# Substitutions in an antibody Fv directed at a Marinimicrobia SGNH esterase

The target is an SGNH hydrolase-type esterase domain-containing protein from a Marinimicrobia bacterium.

Target sequence, possibly a single domain of the protein: MATSFRILCMGDSITDAGRTNDTPPLGDGYVSRLKNIIETHHPSLLFDILNKGICGNTIEGLALRWQRDVLDLAPNLLTLLIGINDANVTQNHPSPEEKRISHFLELYDTLIRQTQDALPKTSIVLMTPFYICKDTLIPVLKTTEKMVWGILDLSARYALPCLNLHALFNSLLDESPENRWASDRVHPTPEGHTLIAQTLYNALIQHHFIRR

Starting Fv, numbered sequentially along each chain: VH: QVQLQQSDAELVKPGASVKISCKASGYTYTSRSIHWVKQKPEQGLEWIGYIFPDNGNTKYNEKFKGKATLTADKSSSTAYMQLNSLTSEDSAVYFCKMLIFGYWGQGTTLTVSS VL: DIVMTQSQKFMSTSLGNRVSVTCKASQNLSSFLAWFQQKPGQSPKTLIYSANDRKSGVPDRFTGSGSGTDFTLTINNVQSEDLAEYFCQQMLELPLTFGGGTKLEIK

Folding the sequences together gives this model.
């Protein structure tokens, strides 16, 4: 009996992407596009893909459901895209920004460790939050970038692959308008989701998480 | 609040080794990297590498592989940099720093003199 | 390796003037650049994150601007305590490289 390779995509609205409207509930974002890319290039691969994004979630929201929505499902591969809602909450929070960012990173670190302890065979891919904007003076963009630096530091600590989606999208803005990639600087367009899915797929191949 | 306290200045002979310390305090998130930077007069700043004091993981600038060895003592939250086979080119001020939030140590001056 | 270039090694100005320190990257950094101030005999001090995000406690007369490959640190209303060397550093990929520095003198 062949065992299916399980991919679980965890995150917020960017991952959710309307997932409850479909069967299977993958949404119309990067998760469903990743499934299609894998099916096209690996037609003999037995796999399933789970979308566990929930619109509006912060890292605290993920922590509350981590046992049910990650550990109990025991994926072979976990992707994690979170932080933009944490950056938004930080803008009007009574605690200083540095303490809010440190809290975010402490929880992020805890979730990585819990996963490695409970699921030592699970591969983990980190994906940075992003805010797609030519105007670099916007406060939530600045908070997001500090969270990105922290996530990159965590990826180095655990030797995990990390996709710097924030740098990726914003590097394209010299040659393209913002609305090509996201309608509201946060939620990707169909083309933005395709770029995320292609970038993720390429990383899965590079790290040999999916074999030819 | 957050402090990075480095060891005192060193005067050493060519060919020797030296070990510089950086003790971190005043923060609650302990999974942070400690980065090392070299500064020579009139030559600016060079990134040497980093270490995570709690698990010992390191990364080096290729220019400093074989010259610098980064270690740490988890119980004292202290990072160390050993510099080997010292020459006059190693005479510099060496800083430790945290990447996130930009905290710097006070620097350690190394003078290599025959 | 990403090369960071600060073409002006020395700059002179008078109190109250405006000065601009420039930094050029060999490849697109987006906004992954920081600025540091180093006063004589002291360690560097972080002024600016992410090209334009002023660190808490830094006077608002220091502003960062630019993205991609061209970055500027602007000091408005220069004060005597601004006598220092100013460095940029790219924060995008290892090795984390610095610009050569710009020494600001006040006449």
């Amino acid at each position: 009996m062949a065992t299916s390779f399980r991919i679980l995509c965890m995150g917020d609205s960017i991952t959710d992407a309307g997932r409850t409207n479909d069967t299977p509930p993958l949404g119309d974002g990067y998760v469903s596009r990743l499934k299609n890319i894998i099916e096209t290039h690996h037609p003999s691969l037995l796999f399933d893909i789970l979308n566990k994004g929930i619109c509006g979630n912060t890292i605290e929201g993920l922590a509350l459901r981590w046992q049910r929505d990650v550990l109990d499902l025991a994926p072979n591969l976990l992707t994690l895209l979170i932080g933009i809602n944490d950056a938004n909450v930080t803008q009007n929070h009574p605690s200083p920004e540095e303490k809010r960012i440190s809290h975010f990173l402490e929880l992020y670190d805890t979730l990585i460790r819990q996963t490695q302890d409970a699921l030592p065979k699970t591969s983990i891919v980190l994906m940075t939050p992003f805010y797609i904007c030519k105007d670099t003076l916007i406060p939530v963009l600045k908070t997001t970038e500090k969270m990105v630096w922290g996530i990159l530091d965590l990826s180095a600590r655990y030797a995990l692959p990390c996709l710097n989606l924030h740098a990726l999208f914003n590097s394209l803005l010299d040659e393209s308008p913002e609305n090509r990639w996201a309608s509201d600087r946060v939620h990707p367009t169909p083309e933005g989701h395709t770029l995320i899915a292609q970038t993720l797929y390429n990383a899965l191949i590079q790290h040999h998480f999916i074999r030819r | 609040q957050v402090q990075l306290q480095q060891s005192d200045a060193e005067l050493v002979k060519p060919g020797a080794s030296v070990k510089i310390s950086c003790k971190a305090s005043g923060y609650t998130y302990t999974s942070r990297s400690i980065h090392w930077v070299k500064q020579k007069p009139e030559q600016g700043l060079e990134w040497i590498g980093y270490i995570f004091p709690d698990n010992g993981n390191t990364k080096y600038n290729e220019k400093f592989k074989g010259k610098a060895t980064l270690t740490a003592d988890k119980s004292s939250s202290t990072a160390y940099m050993q510099l080997n086979s010292l020459t006059s080119e190693d005479s510099a001020v060496y800083f430790c720093k945290m990447l996130i939030f930009g905290y710097w140590g006070q620097g350690t001056t190394l003078t290599v003199s025959s | 390796d990403i090369v960071m270039t600060q073409s002006q090694k020395f700059m002179s100005t008078s109190l109250g003037n405006r000065v601009s320190v420039t930094c050029k990257a060999s490849q697109n950094l987006s906004s992954f650049l920081a600025w540091f101030q180093q006063k004589p005999g002291q360690s560097p001090k972080t002024l600016i994150y992410s090209a334009n995000d002023r660190k808490s406690g830094v006077p608002d007369r220091f502003t960062g601007s630019g993205s991609g490959t061209d970055f500027t640190l602007t000091i408005n209303n220069v004060q005597s305590e601004d006598l220092a060397e100013y460095f940029c550093q790219q924060m995008l990929e290892l090795p984390l490289t610095f610009g050569g520095g710009t020494k600001l003198e006040i006449k």

All structures and binding outcomes described here come from a structure prediction model, and none has been measured experimentally.

## Heavy-chain N55D

The first design places a negative charge in CDR-H2, where heavy-chain N55 forms a hydrogen bond to the backbone of target R157. The substitution is expected to reduce affinity sharply, and the starting Fv remains the template.

D55 trades the backbone bond for a salt bridge with R157. Neighboring heavy-chain D54 gains a salt bridge with target R113 but also approaches the like charge of target D109. Heavy-chain S33 loses its backbone hydrogen bond to target D153, while heavy-chain S31 and F52 lose packing against target R157 and A156, respectively. The penalty may reflect this wider disturbance more than the aspartate's own contacts.

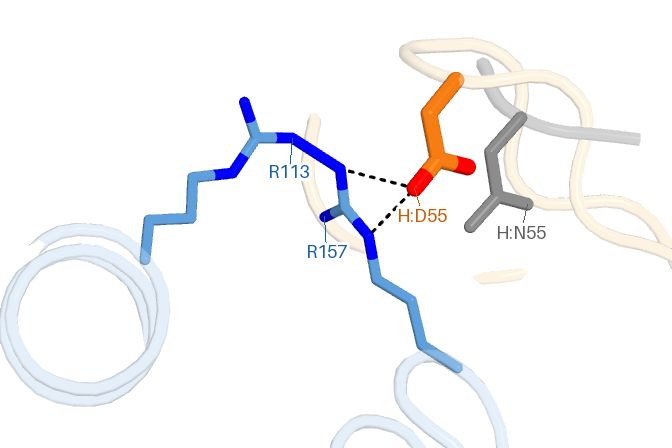
Heavy-chain N55D beside target R113 and R157, with the old side chain in gray, the new one in orange and target residues in blue. The close-ups each come from a single predicted structure, whose polar contacts are dashed; the text counts only contacts that most of the models share.

## Heavy-chain R32P / light-chain P95R

Heavy-chain R32, in CDR-H1, donates a hydrogen bond to target S102, whereas light-chain P95, in CDR-L3, has no persistent contact with the target. The pair of substitutions is favored by the calculation, and this design becomes the template.

P32 only grazes target D153, and R95 makes no stable target contact. Heavy-chain T28 takes over the bond to S102, and heavy-chain T30 replaces S31 as the partner of target D109. Heavy-chain D54 gains packing on target R157, heavy-chain I100 leaves target G150, and light-chain D53 no longer lies near acidic target E97. Adding one proline and removing another could alter both loops, so this comparison cannot credit either substitution alone.

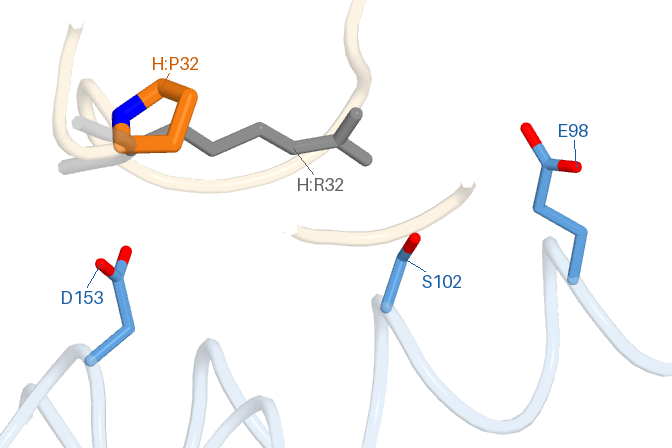
Heavy-chain R32P with target E98, S102 and D153.

## Light-chain S31D/S50N

Light-chain S31 in CDR-L1 and S50 in CDR-L2 both form hydrogen bonds to target E145, and S50 also makes a backbone hydrogen bond to target K142. Replacing both is expected to leave affinity essentially unchanged, so the template is kept.

D31 packs on target T136 and forms a salt bridge with K142, but sits close to the negative charge of E145. N50 retains the backbone bond and now simply packs against E145. The new attraction plausibly offsets the repulsion and the lost hydrogen bonds.

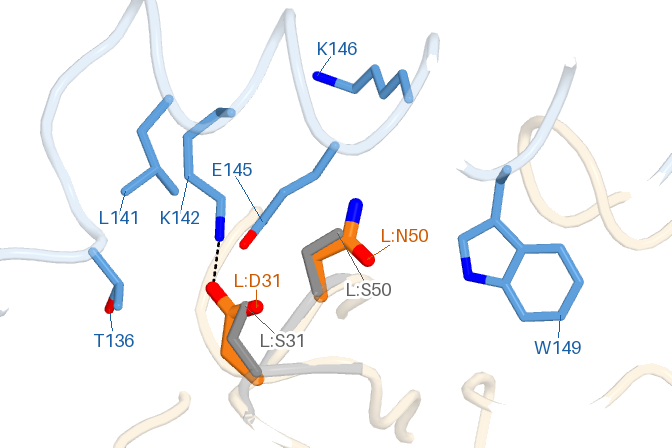
Light-chain S31D/S50N among target T136, L141, K142, E145, K146 and W149.

## Heavy-chain P32R

This design restores arginine at heavy-chain position 32, where proline makes only marginal contact with target D153. The score does not separate it from the template, which retains P32.

R32 recovers its hydrogen bond to target S102, while heavy-chain T28 and T30 lose theirs to target S102 and D109. The two arrangements appear interchangeable. Because this design differs from the starting Fv only by light-chain P95R, that substitution is the likelier source of the earlier gain, although no direct contact explains it.

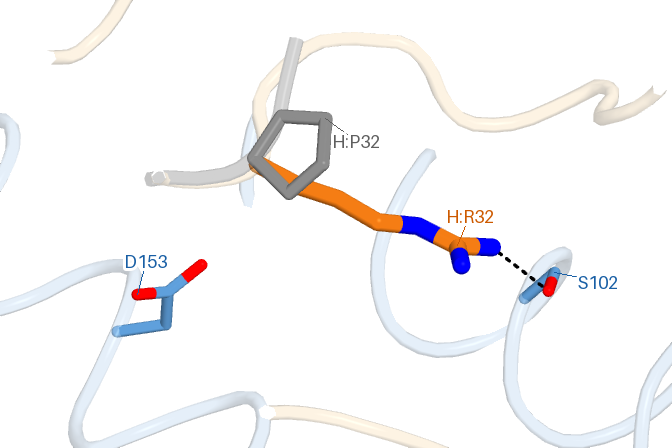
Heavy-chain P32R with target S102 and D153.

## Heavy-chain S33T

Heavy-chain S33 in CDR-H1 engages the helical target residue D153 through both side-chain and backbone hydrogen bonds. Threonine, which keeps the hydroxyl and adds a methyl group, is inferior by the score and is not adopted.

T33 still bonds to D153, but the backbone interaction disappears. Heavy-chain F52 loses its packing on target D153 and A156, and heavy-chain D54 its packing on target R157. New contacts from heavy-chain Y29 and S31 to R157, and from heavy-chain Y50 to A156, apparently do not compensate. The branched side chain may be too bulky for the close approach that serine allows.

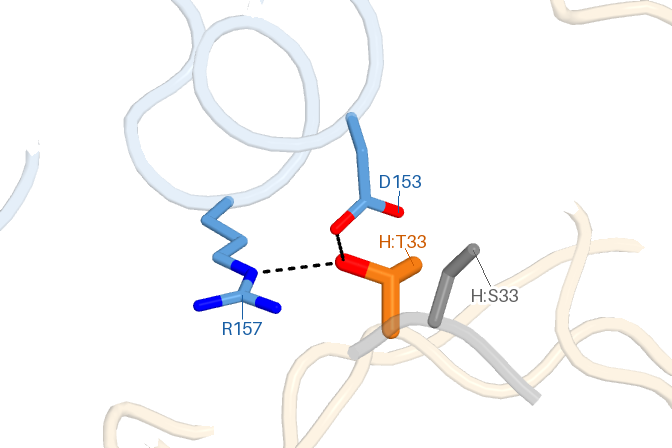
Heavy-chain S33T with target D153 and R157.

## Heavy-chain F101R

In CDR-H3, heavy-chain F101 lays its ring against the helical target residues E98 and I101. The calculation disfavors arginine here, and phenylalanine stays in the template.

R101 packs on E98 and forms a salt bridge with it, but loses contact with I101. Heavy-chain Y103 also gives up its hydrogen bond to E98, and smaller changes spread to the other heavy-chain loops. A likely explanation is that the salt bridge, which must compete with water, does not repay the loss of nonpolar packing and of an existing bond to the same glutamate.

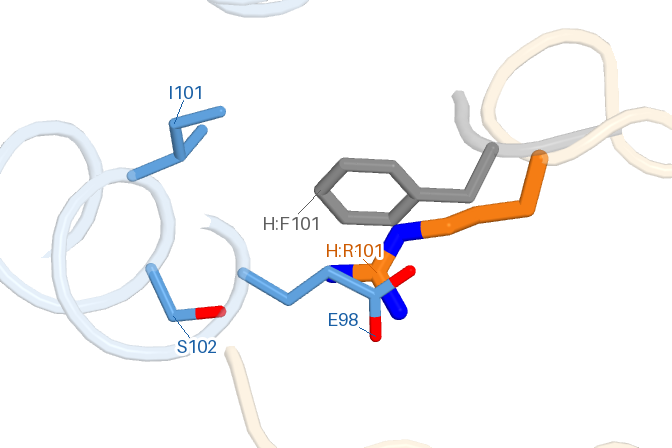
Heavy-chain F101R with target E98, I101 and S102.

## Heavy-chain L99F

Heavy-chain L99, also in CDR-H3, packs against target W149. Exchanging it for the larger, aromatic phenylalanine is expected to enhance affinity, and the resulting design is carried forward as the template.

F99 keeps the contact with W149 and extends to target L152, one helical turn away. Heavy-chain I100 now also packs on W149, and light-chain L94 on L152, while heavy-chain T30 loses its hydrogen bond to target D109. The ring probably fills space that leucine leaves open, helping both chains cover a continuous hydrophobic patch.

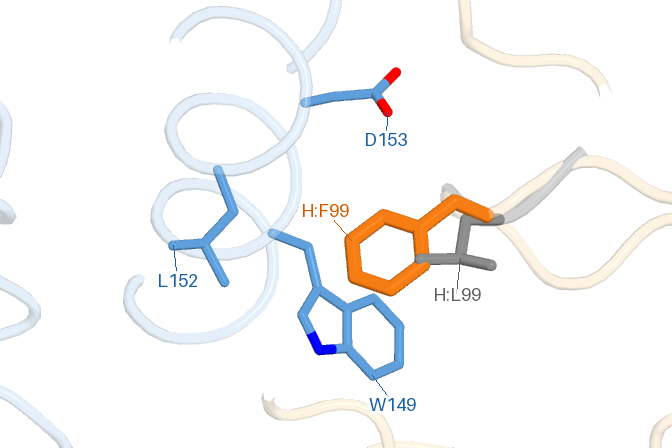
Heavy-chain L99F with target W149, L152 and D153.

## Light-chain S31T

Light-chain S31 directs its hydroxyl toward target E145. With threonine in its place, the design is neither favored nor disfavored by the calculation, and the template keeps serine.

T31 preserves the hydrogen bond and adds packing against T136 in a target loop. This site seems to have room for an extra methyl group, unlike heavy-chain position 33, but the added contact brings no evident benefit.

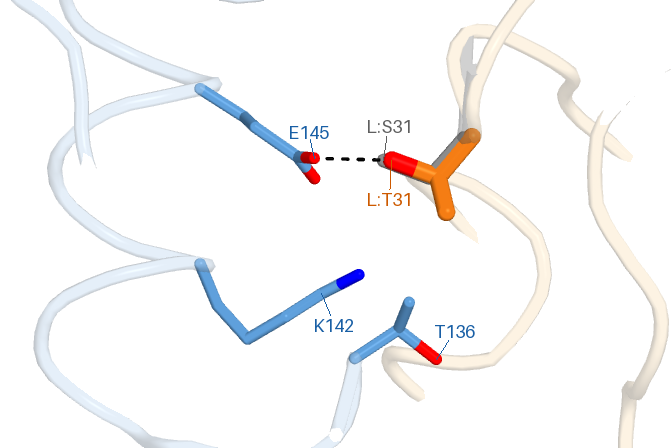
Light-chain S31T with target T136, K142 and E145.

## Heavy-chain D54E/N55D

Both of these CDR-H2 residues face target R157: heavy-chain D54 packs against it and forms a salt bridge, while heavy-chain N55 bonds to its backbone. The double substitution is level with the template by the score and is not retained.

E54 keeps the packing but loses the salt bridge, which passes to D55 as the backbone bond is lost. R157 thus still has an acidic partner, which may explain the neutral result. The heavy penalty of N55D in the starting Fv does not appear in this combination.

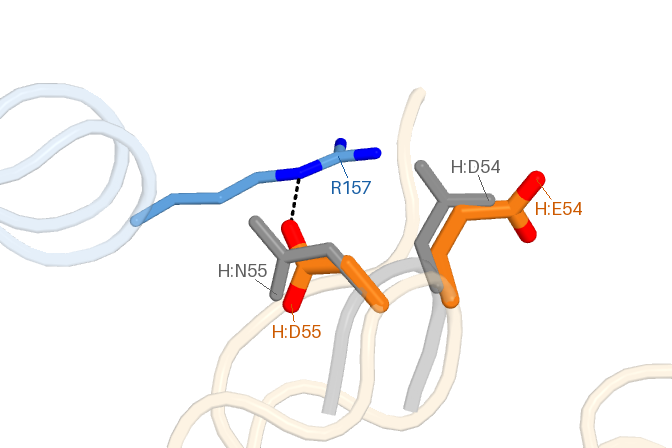
Heavy-chain D54E/N55D beside target R157.

## Heavy-chain S33E/F99L

Heavy-chain S33 is hydrogen bonded to target D153, and heavy-chain F99 covers target W149 and L152. Changing them to glutamate and leucine is strongly disfavored by the calculation, so the template stands.

E33 loses the hydrogen bonds and brings its carboxylate near that of D153. L99 reaches only W149, and light-chain L94 also loses contact with L152. Reversing the favorable L99F substitution should account for part of the decline, and charge repulsion probably adds to it, although S33E is not examined alone.

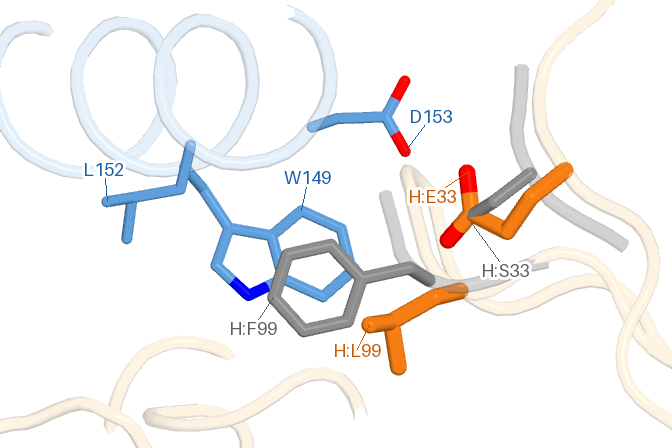
Heavy-chain S33E/F99L with target W149, L152 and D153.

## Heavy-chain S33N

This design replaces heavy-chain S33, the hydrogen-bond partner of target D153, with an uncharged amide. Asparagine is expected to reduce affinity, and serine is retained.

Like threonine, N33 bonds to D153 without preserving the backbone interaction. Heavy-chain I100 also loses packing on target W149, and light-chain S30 and F32 lose it on target A167. Every larger residue tried at position 33 forfeits the backbone bond, suggesting that small size matters as well as the ability to donate a hydrogen bond.

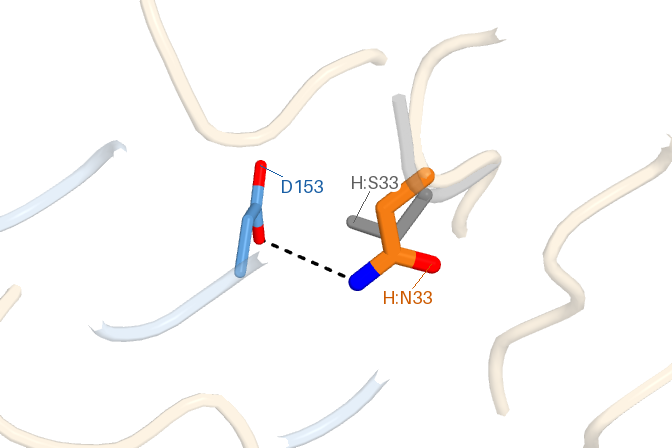
Heavy-chain S33N beside target D153.

## Heavy-chain N55D/N57V

Heavy-chain N55 and N57 in CDR-H2 each form a hydrogen bond to the backbone of target R157. No appreciable change in affinity is expected when they become aspartate and valine, and the template is unaltered.

D55 packs on R157 and forms a salt bridge with it, while V57 only brushes target A156 and R157. Either the salt bridge compensates for the backbone bonds, or those bonds contribute little in this template.

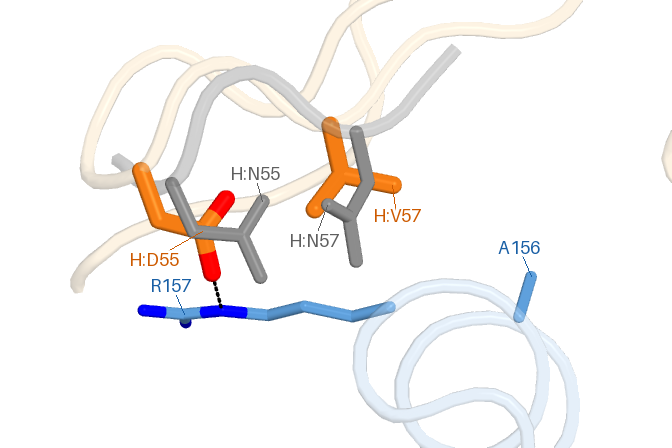
Heavy-chain N55D/N57V with target A156 and R157.

## Heavy-chain S31I

In the template, heavy-chain S31 of CDR-H1 has only glancing contact with target R157. The calculation is indifferent to isoleucine here, and the substitution is not carried forward.

I31 touches R157 just as lightly. A larger hydrophobic side chain presumably offers little where it finds no surface to pack against.

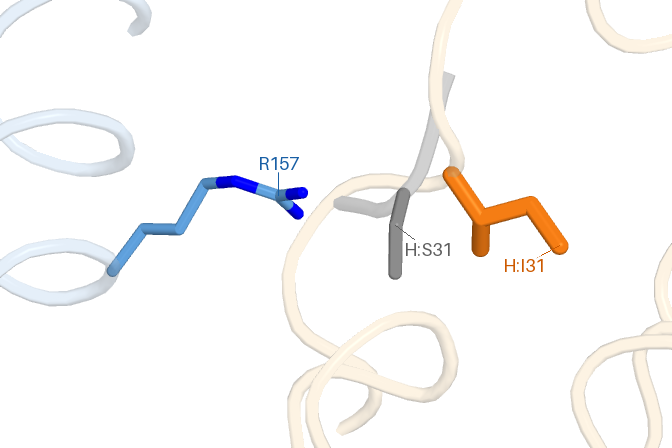
Heavy-chain S31I beside target R157.

## Heavy-chain N55D in the current template

Heavy-chain N55, still bonded to the backbone of target R157, is again replaced by aspartate alone. The design is comparable to the template by the score, and N55 is kept.

D55 forms the same salt bridge with R157 as in the first design, but the surrounding contacts now survive. The effect of this substitution therefore appears to depend on its background. The current template may hold its position more firmly, though the comparison does not show which accumulated substitution would be responsible.

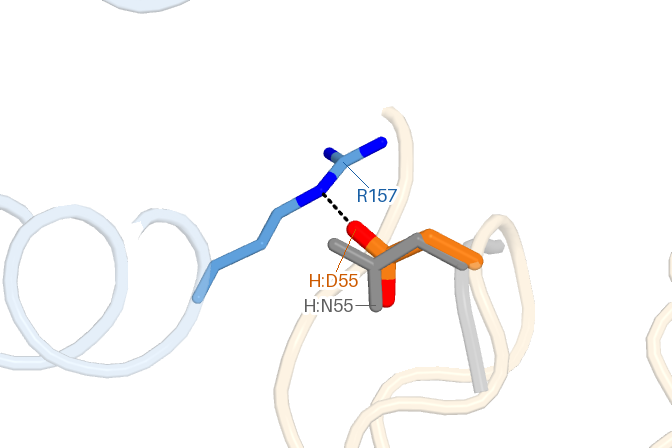
Heavy-chain N55D beside target R157.

## Heavy-chain N57V

Here valine alone replaces heavy-chain N57, which bonds to the backbone of target R157. Predicted affinity stays about the same, and the template is retained.

V57 makes only faint contact with target A156 and R157, and heavy-chain I100 loses its packing on target W149. Since D55 is absent, the N57 hydrogen bond appears dispensable even without an added salt bridge.

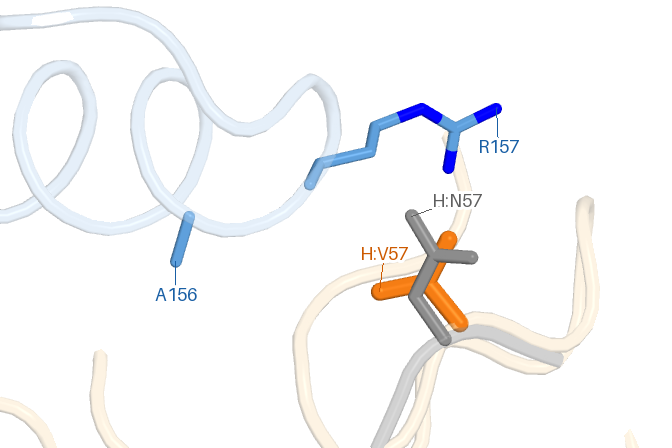
Heavy-chain N57V with target A156 and R157.

## The final design and the preferences of the target

The best design combines heavy-chain R32P/L99F with light-chain P95R. It is far superior to the starting Fv by the score, and its interface is predicted with confidence.

Final Fv sequence: VH: QVQLQQSDAELVKPGASVKISCKASGYTYTSPSIHWVKQKPEQGLEWIGYIFPDNGNTKYNEKFKGKATLTADKSSSTAYMQLNSLTSEDSAVYFCKMFIFGYWGQGTTLTVSS VL: DIVMTQSQKFMSTSLGNRVSVTCKASQNLSSFLAWFQQKPGQSPKTLIYSANDRKSGVPDRFTGSGSGTDFTLTINNVQSEDLAEYFCQQMLELRLTFGGGTKLEIK

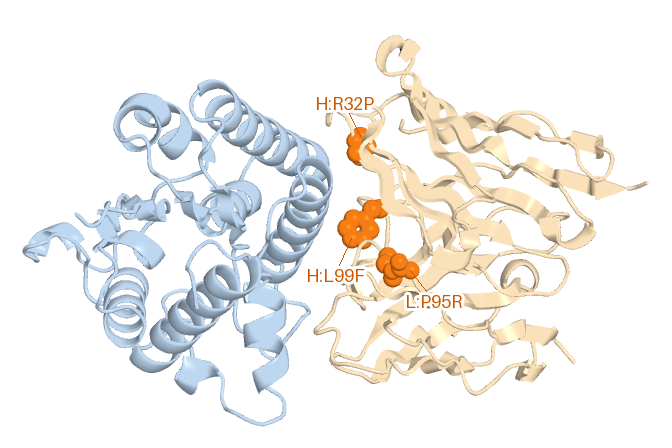
The final complex, with the target in pale blue, the Fv in pale orange and side chains that differ from the start as orange spheres.

The predictions favor broad nonpolar coverage of target W149 and L152. Phenylalanine serves better than leucine at heavy-chain position 99, alongside heavy-chain I100 and light-chain F32, Y49, M91 and L94. Against target E98 and I101, they prefer the aromatic ring of heavy-chain F101 to arginine. Target D153 is best met by the small hydroxyl side chain of heavy-chain S33. Light-chain R95 is worth retaining, although its apparent benefit is indirect.

The polar contacts elsewhere are more permissive. Target R157 has an acidic partner at heavy-chain position 54 or 55 in the tolerated designs, and the light-chain residues facing target E145 accept the polar replacements tried. Heavy-chain positions 31, 32 and 57 show no clear preference among the residues compared.

The calculations argue against enlarging heavy-chain residue 33, placing a negative charge next to target D153, or giving up hydrophobic packing for a salt bridge. No design that adds a salt bridge at a substituted position is predicted to bind more tightly than its template.